User: The target is ORF079.

Target sequence: MPEDFKEFSVKVWRTNSNMTQQDVADKLGVTKQSVIRWEKDSTELKGLQLYALAKLFNTEVDYIKAKKI

Starting nanobody, numbered sequentially along its chain: QVQLQESGGGLVQAGGSLRLSCAASGSISSRNIMGWYRQAPGKQRELLASILGPGLTSYADSVKDRFTISRDNAKNTVYLQINSLKPEDTAVYYCNSARRRFGVVIDNYWGQGTQVTVSS

Expert: All structures and binding outcomes here are computational predictions, and none has been measured.

User: The binder's G103, in CDR3, makes a backbone hydrogen bond to target D62. Does G103V improve on the starting template?

Expert: No, predicted binding declines. Valine keeps that bond and binder R100 gains a salt bridge to target D62, but binder F102 loses contact with target V61. A branched side chain may distort this part of the loop.

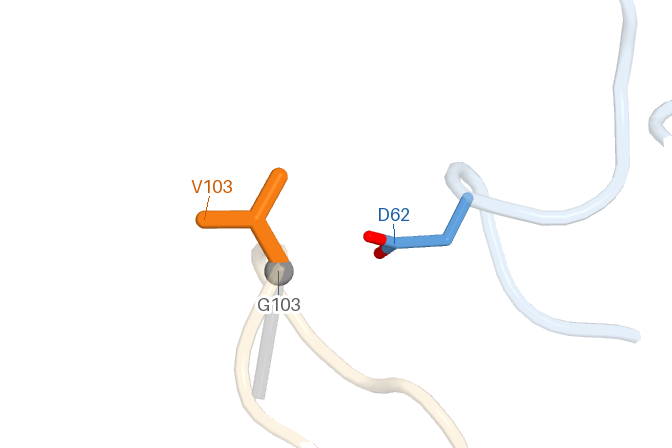
G103V beside target D62, with the old side chain gray, the new one orange and target residues blue. These views use one predicted model apiece and draw its polar contacts as dashes; the discussion ignores those that don't recur across predictions.

User: Binder S58, in CDR2, rests against target K6. Does S58R strengthen binding?

Expert: No, modelled binding stays about the same. Arginine lies against target D4 instead, and binder L47 meets target P2, apparently an even trade.

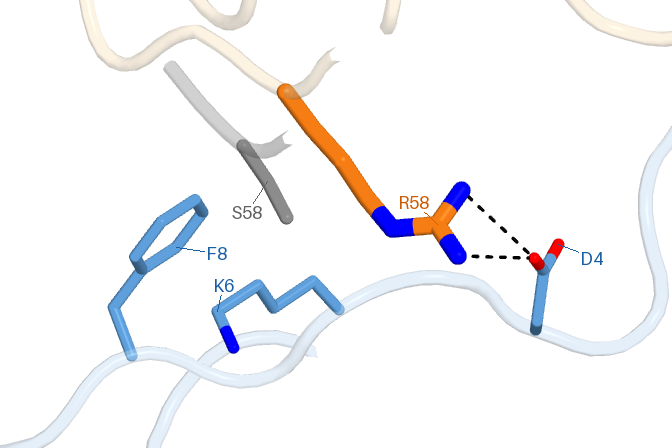
S58R with target D4, K6 and F8.

User: Is binding gained or reduced if that serine beside target K6 becomes aspartate, S58D?

Expert: Reduced, by prediction. The mutant cannot be placed reliably on the target, so its contacts are uncertain. Repulsion from the nearby target D4 is one possible cause.

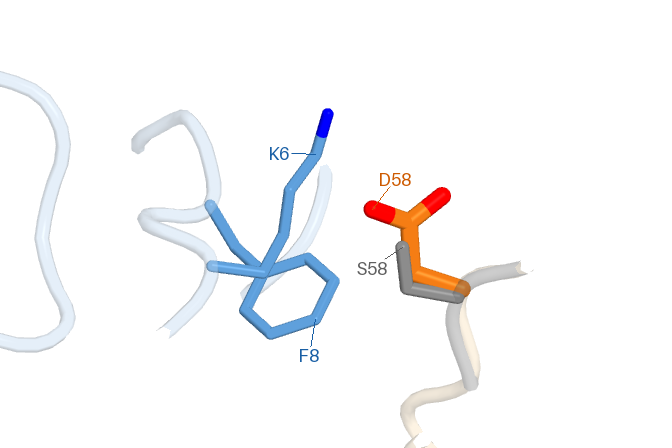
S58D laid onto the template's pose, with target K6 and F8.

User: Binder N108, in CDR3, has no consistent target contact. True or false: with N108Q, the binder no longer binds as well as the template.

Expert: False; it is expected to bind just as well. Glutamine only grazes target P2, probably too lightly to matter.

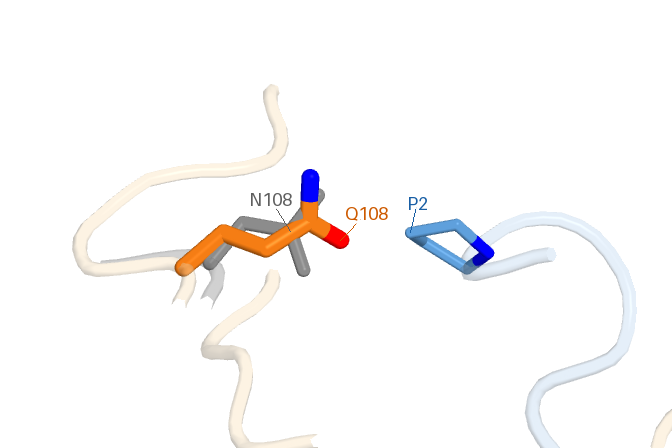
N108Q with target P2.

User: Back at binder G103, whose backbone bonds to target D62, does G103S improve on the template?

Expert: No, computed binding is on a par. The bond persists, and binder I33 picks up target M1. The loop seems to accommodate a small serine more easily than valine.

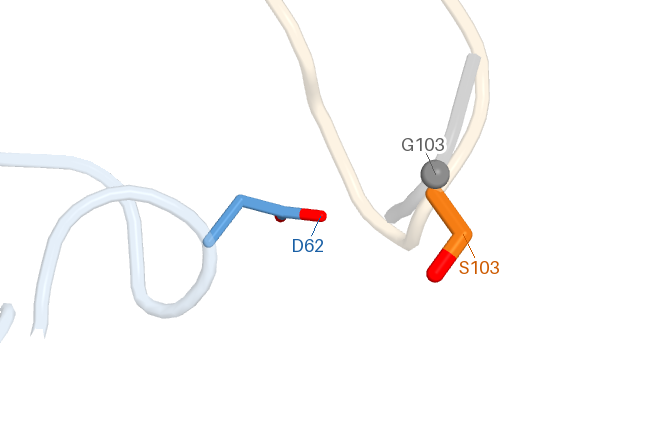
G103S with target D62.

User: Binder R31, in CDR1, hydrogen-bonds to target N58, lies along T59 and E60, forms a salt bridge with E60 and bonds through its backbone to Y63. Does R31K strengthen binding?

Expert: No, predicted binding hardly moves. Lysine lies along target N58, T59 and E60 and keeps the backbone bond. The side-chain hydrogen bond and salt bridge disappear, which suggests they contribute little.

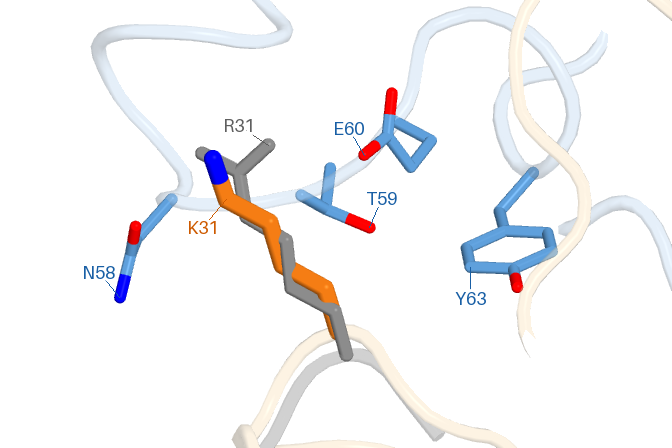
R31K with target N58, T59, E60 and Y63.

User: Binder V105, in CDR3, sits against target P2. Is binding gained or reduced with V105S?

Expert: Neither; it is predicted to be unchanged. Serine only brushes target P2, so this hydrophobic contact looks dispensable.

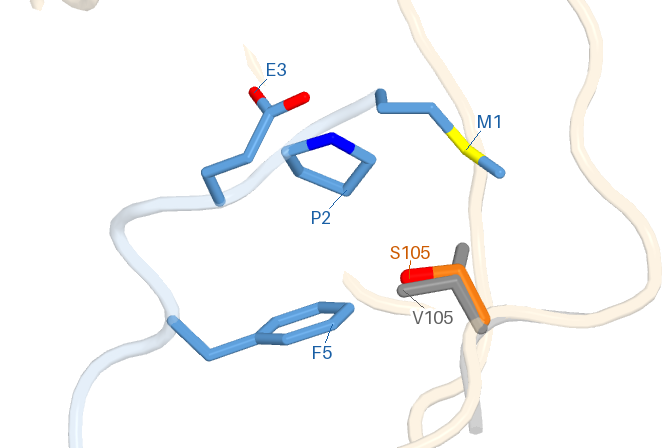
V105S with target M1, P2, E3 and F5.

User: Binder G53, in CDR2, makes no lasting target contact. True or false: the G53R mutant binds less well than the template.

Expert: False; it is predicted to bind better and becomes the template. Arginine lies against target W13 and hydrogen-bonds to the backbone of target F57 and N58. Its length probably lets it cover the aromatic ring while reaching carbonyls that glycine leaves unpartnered.

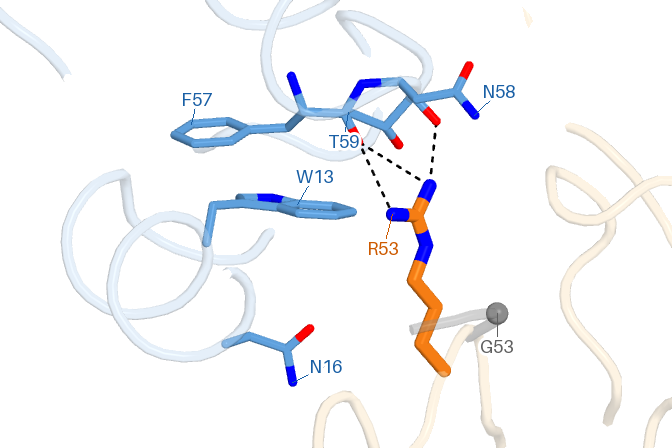
G53R with target W13, N16, F57, N58 and T59.

User: Binder R31 engages target N58, T59, E60 and Y63. Compared with the new template, does R31N improve binding?

Expert: No, modelled binding is comparable. Asparagine keeps the packing against target T59 and E60 and the backbone bond to Y63, without the N58 bond or the salt bridge. Positive charge appears unnecessary here.

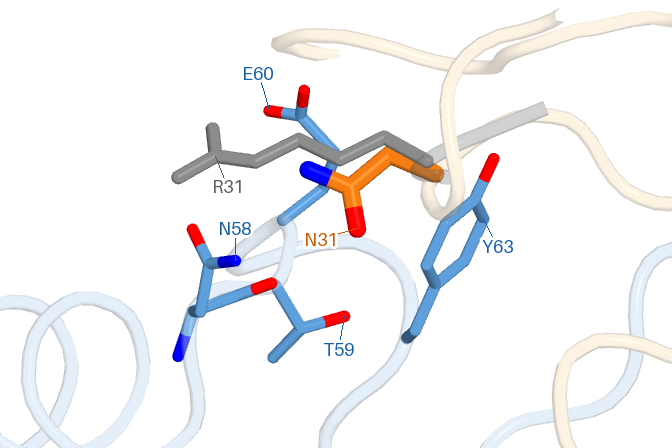
R31N with target N58, T59, E60 and Y63.

User: Binder F102, in CDR3, nestles against target Y51 and V61, and its backbone bonds to D62. Does F102M strengthen binding?

Expert: No, computed binding stays about the same. Methionine retains only the backbone bond, hinting that the ring's packing adds little.

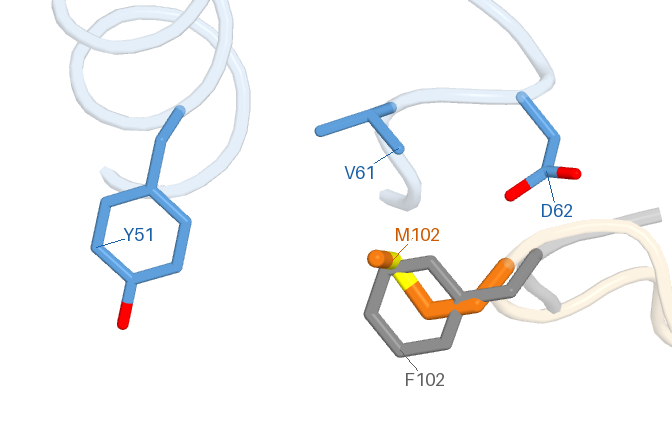
F102M with target Y51, V61 and D62.

User: Binder S50, in CDR2, has no stable contact with the target. Is binding gained or reduced with S50P?

Expert: Reduced, according to the prediction. Proline has no stable contact either. Binder R31 gains a bond to the backbone of target T59 and binder L52 meets target F8, but binder R53 loses its hold on target W13, F57 and N58. Proline's rigid ring may reshape CDR2 and displace that arginine.

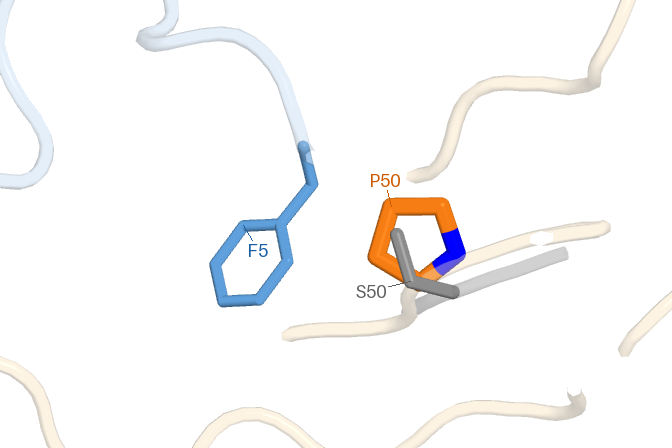
S50P with target F5.

User: Binder N96, in CDR3, just skims target P2. True or false: N96G leaves binding weaker than the template's.

Expert: False; expected binding is just as good. Glycine marginally contacts target M1, and binder R99 settles against target E60. Binder I33 loses target Y63, and binder R100 loses its bond to the backbone of target E3. These changes may offset one another.

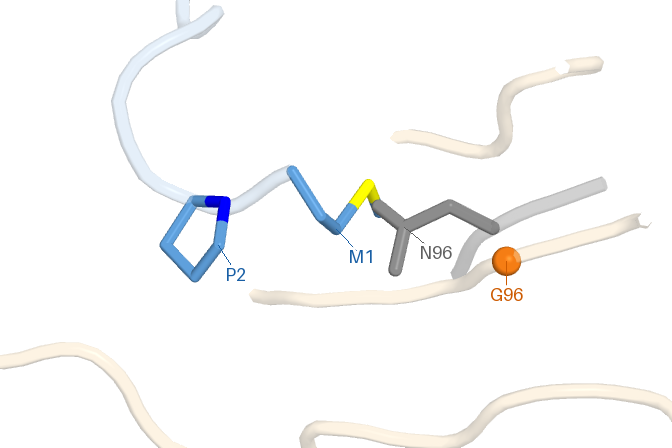
N96G with target M1 and P2.

User: F102S removes the binder ring that covers target Y51 and V61. Does this mutant improve on the template?

Expert: No, predicted binding is level. Serine gives up that packing but keeps the backbone bond to target D62. As with methionine, the main chain seems to supply what matters.

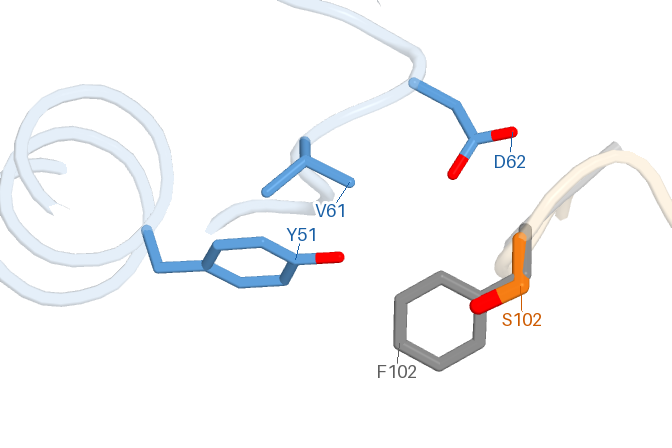
F102S with target Y51, V61 and D62.

User: Binder I33, in CDR1, touches target F5 and Y63. Does I33V strengthen binding?

Expert: Yes, it strengthens predicted binding and joins G53R in the template. Valine touches the same rings. Binder S30 gains a hydrogen bond to target N58, binder R31 packs against that residue but loses its backbone bond to target Y63, and binder L47 reaches target F5. The smaller side chain may let its neighbors settle more snugly.

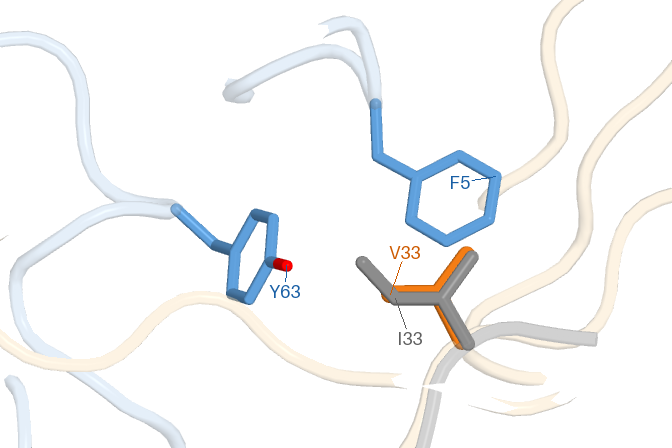
I33V with target F5 and Y63.

User: Binder R53 contacts target W13 and the backbone of F57 and N58. Is binding gained or reduced with R53S?

Expert: Reduced, as modelled. Serine exchanges those contacts for a hydrogen bond to target N16. Binder R31 bonds to the backbone of target T59 and binder L52 meets target F8, without making up the loss. Like glycine, serine presumably lacks the reach this position rewards.

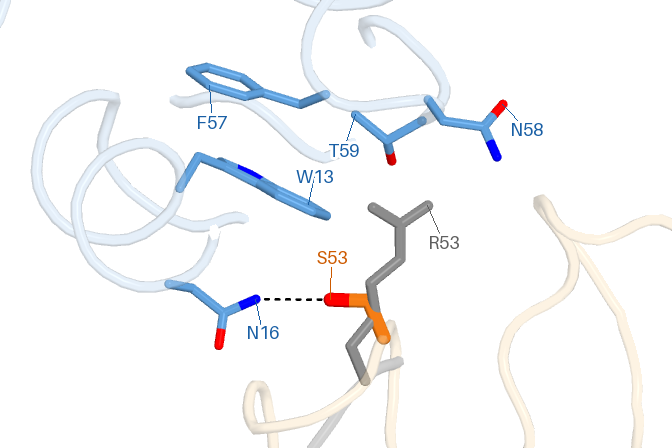
R53S with target W13, N16, F57, N58 and T59.

User: Binder R100, in CDR3, hydrogen-bonds to the backbone of target E3, F5 and D62 and lies against E3, D62 and Y63. It also has a salt bridge to target D62 and a bond from its own backbone to Y63. True or false: R100Y binds less well than the template.

Expert: False; computed binding is better, and the substitution enters the template. Tyrosine hydrogen-bonds to the backbone of target M1, packs against M1, K6, D62 and Y63, and keeps the backbone bond to Y63. Binder V33 and L47 also gain target M1, and binder R31 regains its bond to target Y63. Lost are binder S30's bond and R31's packing to target N58, along with binder V33's contact with target F5. The ring may organize enough packing around the target's N-terminus to outweigh the missing salt bridge.

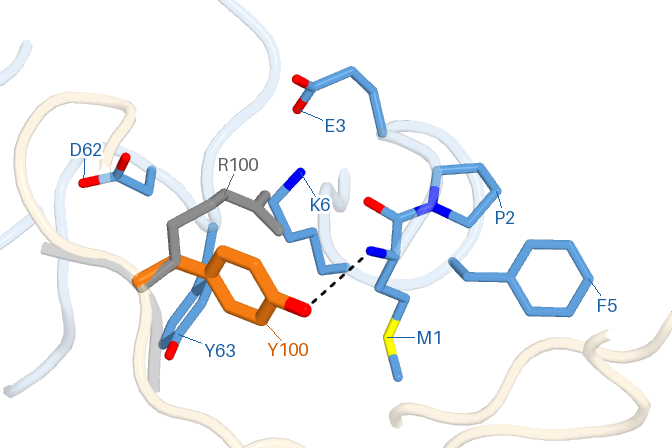
R100Y with target M1, P2, E3, F5, K6, D62 and Y63.

User: Binder L52, in CDR2, sits among target F8, W13 and Y63. Does L52F improve on the template?

Expert: No, predicted binding declines sharply. Phenylalanine keeps target F8 and Y63 but loses W13, and the binder shifts. Binder V33 loses target M1, binder L47 trades target M1 and P2 for D4, and binder S30 and R31 gain contacts with target N58. The rigid ring is probably too bulky for the space leucine fills.

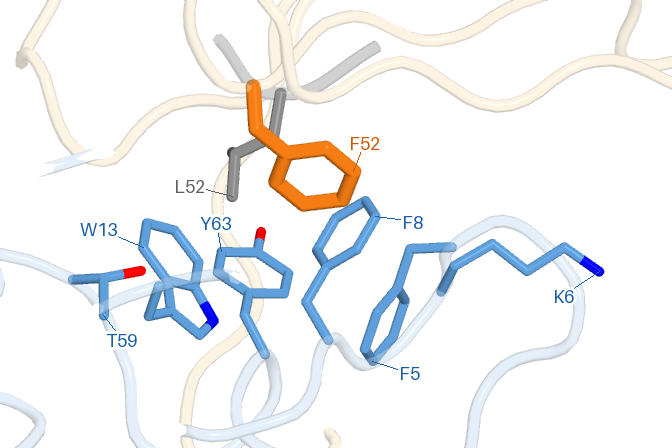
L52F with target F5, K6, F8, W13, T59 and Y63.

User: Binder S58 now hydrogen-bonds to the backbone of target D4 and touches F5. Does S58P strengthen binding?

Expert: No, modelled binding gets much weaker. The binder adopts a different pose, with proline against target F8 and W13. Proline lacks serine's hydroxyl and constrains the backbone, either of which could undo the earlier fit.

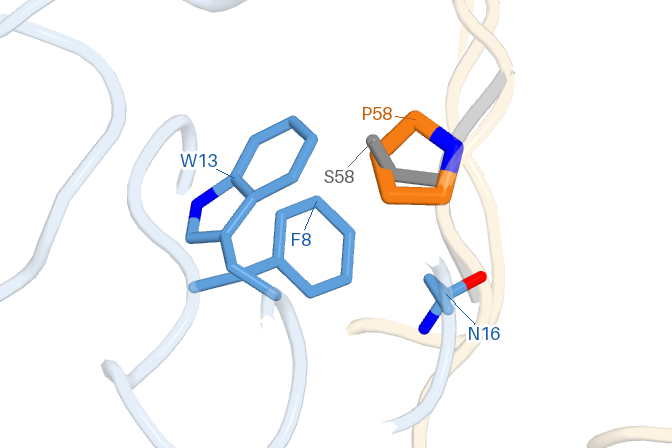
S58P with target F8, W13 and N16, the template laid onto the mutant's pose.

User: Binder F102 still touches target Y51 and V61 and bonds to D62. Is binding gained or reduced with F102H?

Expert: Neither; predicted binding is essentially unchanged, so the template keeps phenylalanine. Histidine holds only the backbone bond to target D62, again suggesting that this side chain matters little.

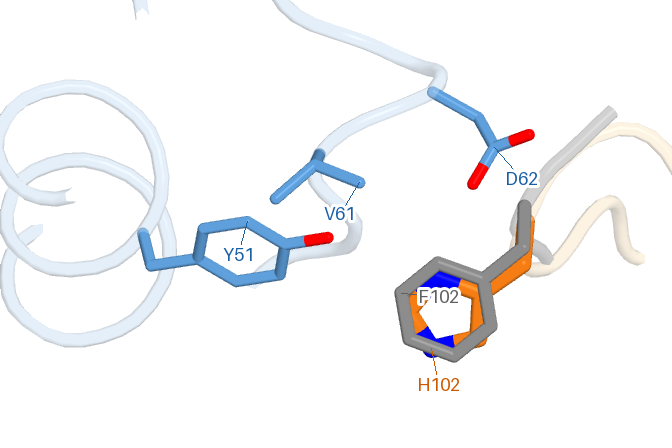
F102H with target Y51, V61 and D62.

User: Which design is best overall, and what does this target want from a binder?

Expert: The best carries I33V, G53R and R100Y. It is predicted to bind far better than the starting nanobody, and its interface is modelled with confidence.

Final sequence: QVQLQESGGGLVQAGGSLRLSCAASGSISSRNVMGWYRQAPGKQRELLASILRPGLTSYADSVKDRFTISRDNAKNTVYLQINSLKPEDTAVYYCNSARYRFGVVIDNYWGQGTQVTVSS

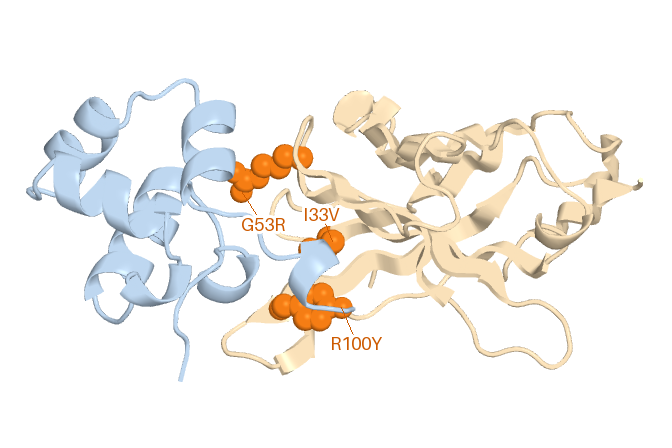
The final complex, with the target pale blue, the binder pale orange and the side chains of I33V, G53R and R100Y as orange spheres.

The predictions favor compact aliphatic side chains against the target's hydrophobic surface. Binder position 33 does better with valine than isoleucine beside target M1 and Y63, and position 52 does far better with leucine than phenylalanine among target F8, W13 and Y63. Binder L47 and L56 extend this packing, though neither is varied.

They also favor side chains that combine packing with hydrogen bonds to the target's backbone. A long arginine at binder position 53 spans target W13, F57 and N58, while tyrosine at binder position 100 links target M1 with K6, D62 and Y63.

Binder positions 31, 102 and 103 bond through their own backbones to target Y63 or D62. Positions 31 and 102 accept every side chain tried, whereas 103 suits small glycine or serine. Binder R99 and R101 form salt bridges with target E60, but their value is untested, and those made from binder positions 31 and 100 appear replaceable.

For predicted binding, the things to avoid in the binder are proline at 50 or 58, aspartate at 58, a bulky ring at 52, a short side chain at 53 and valine at 103.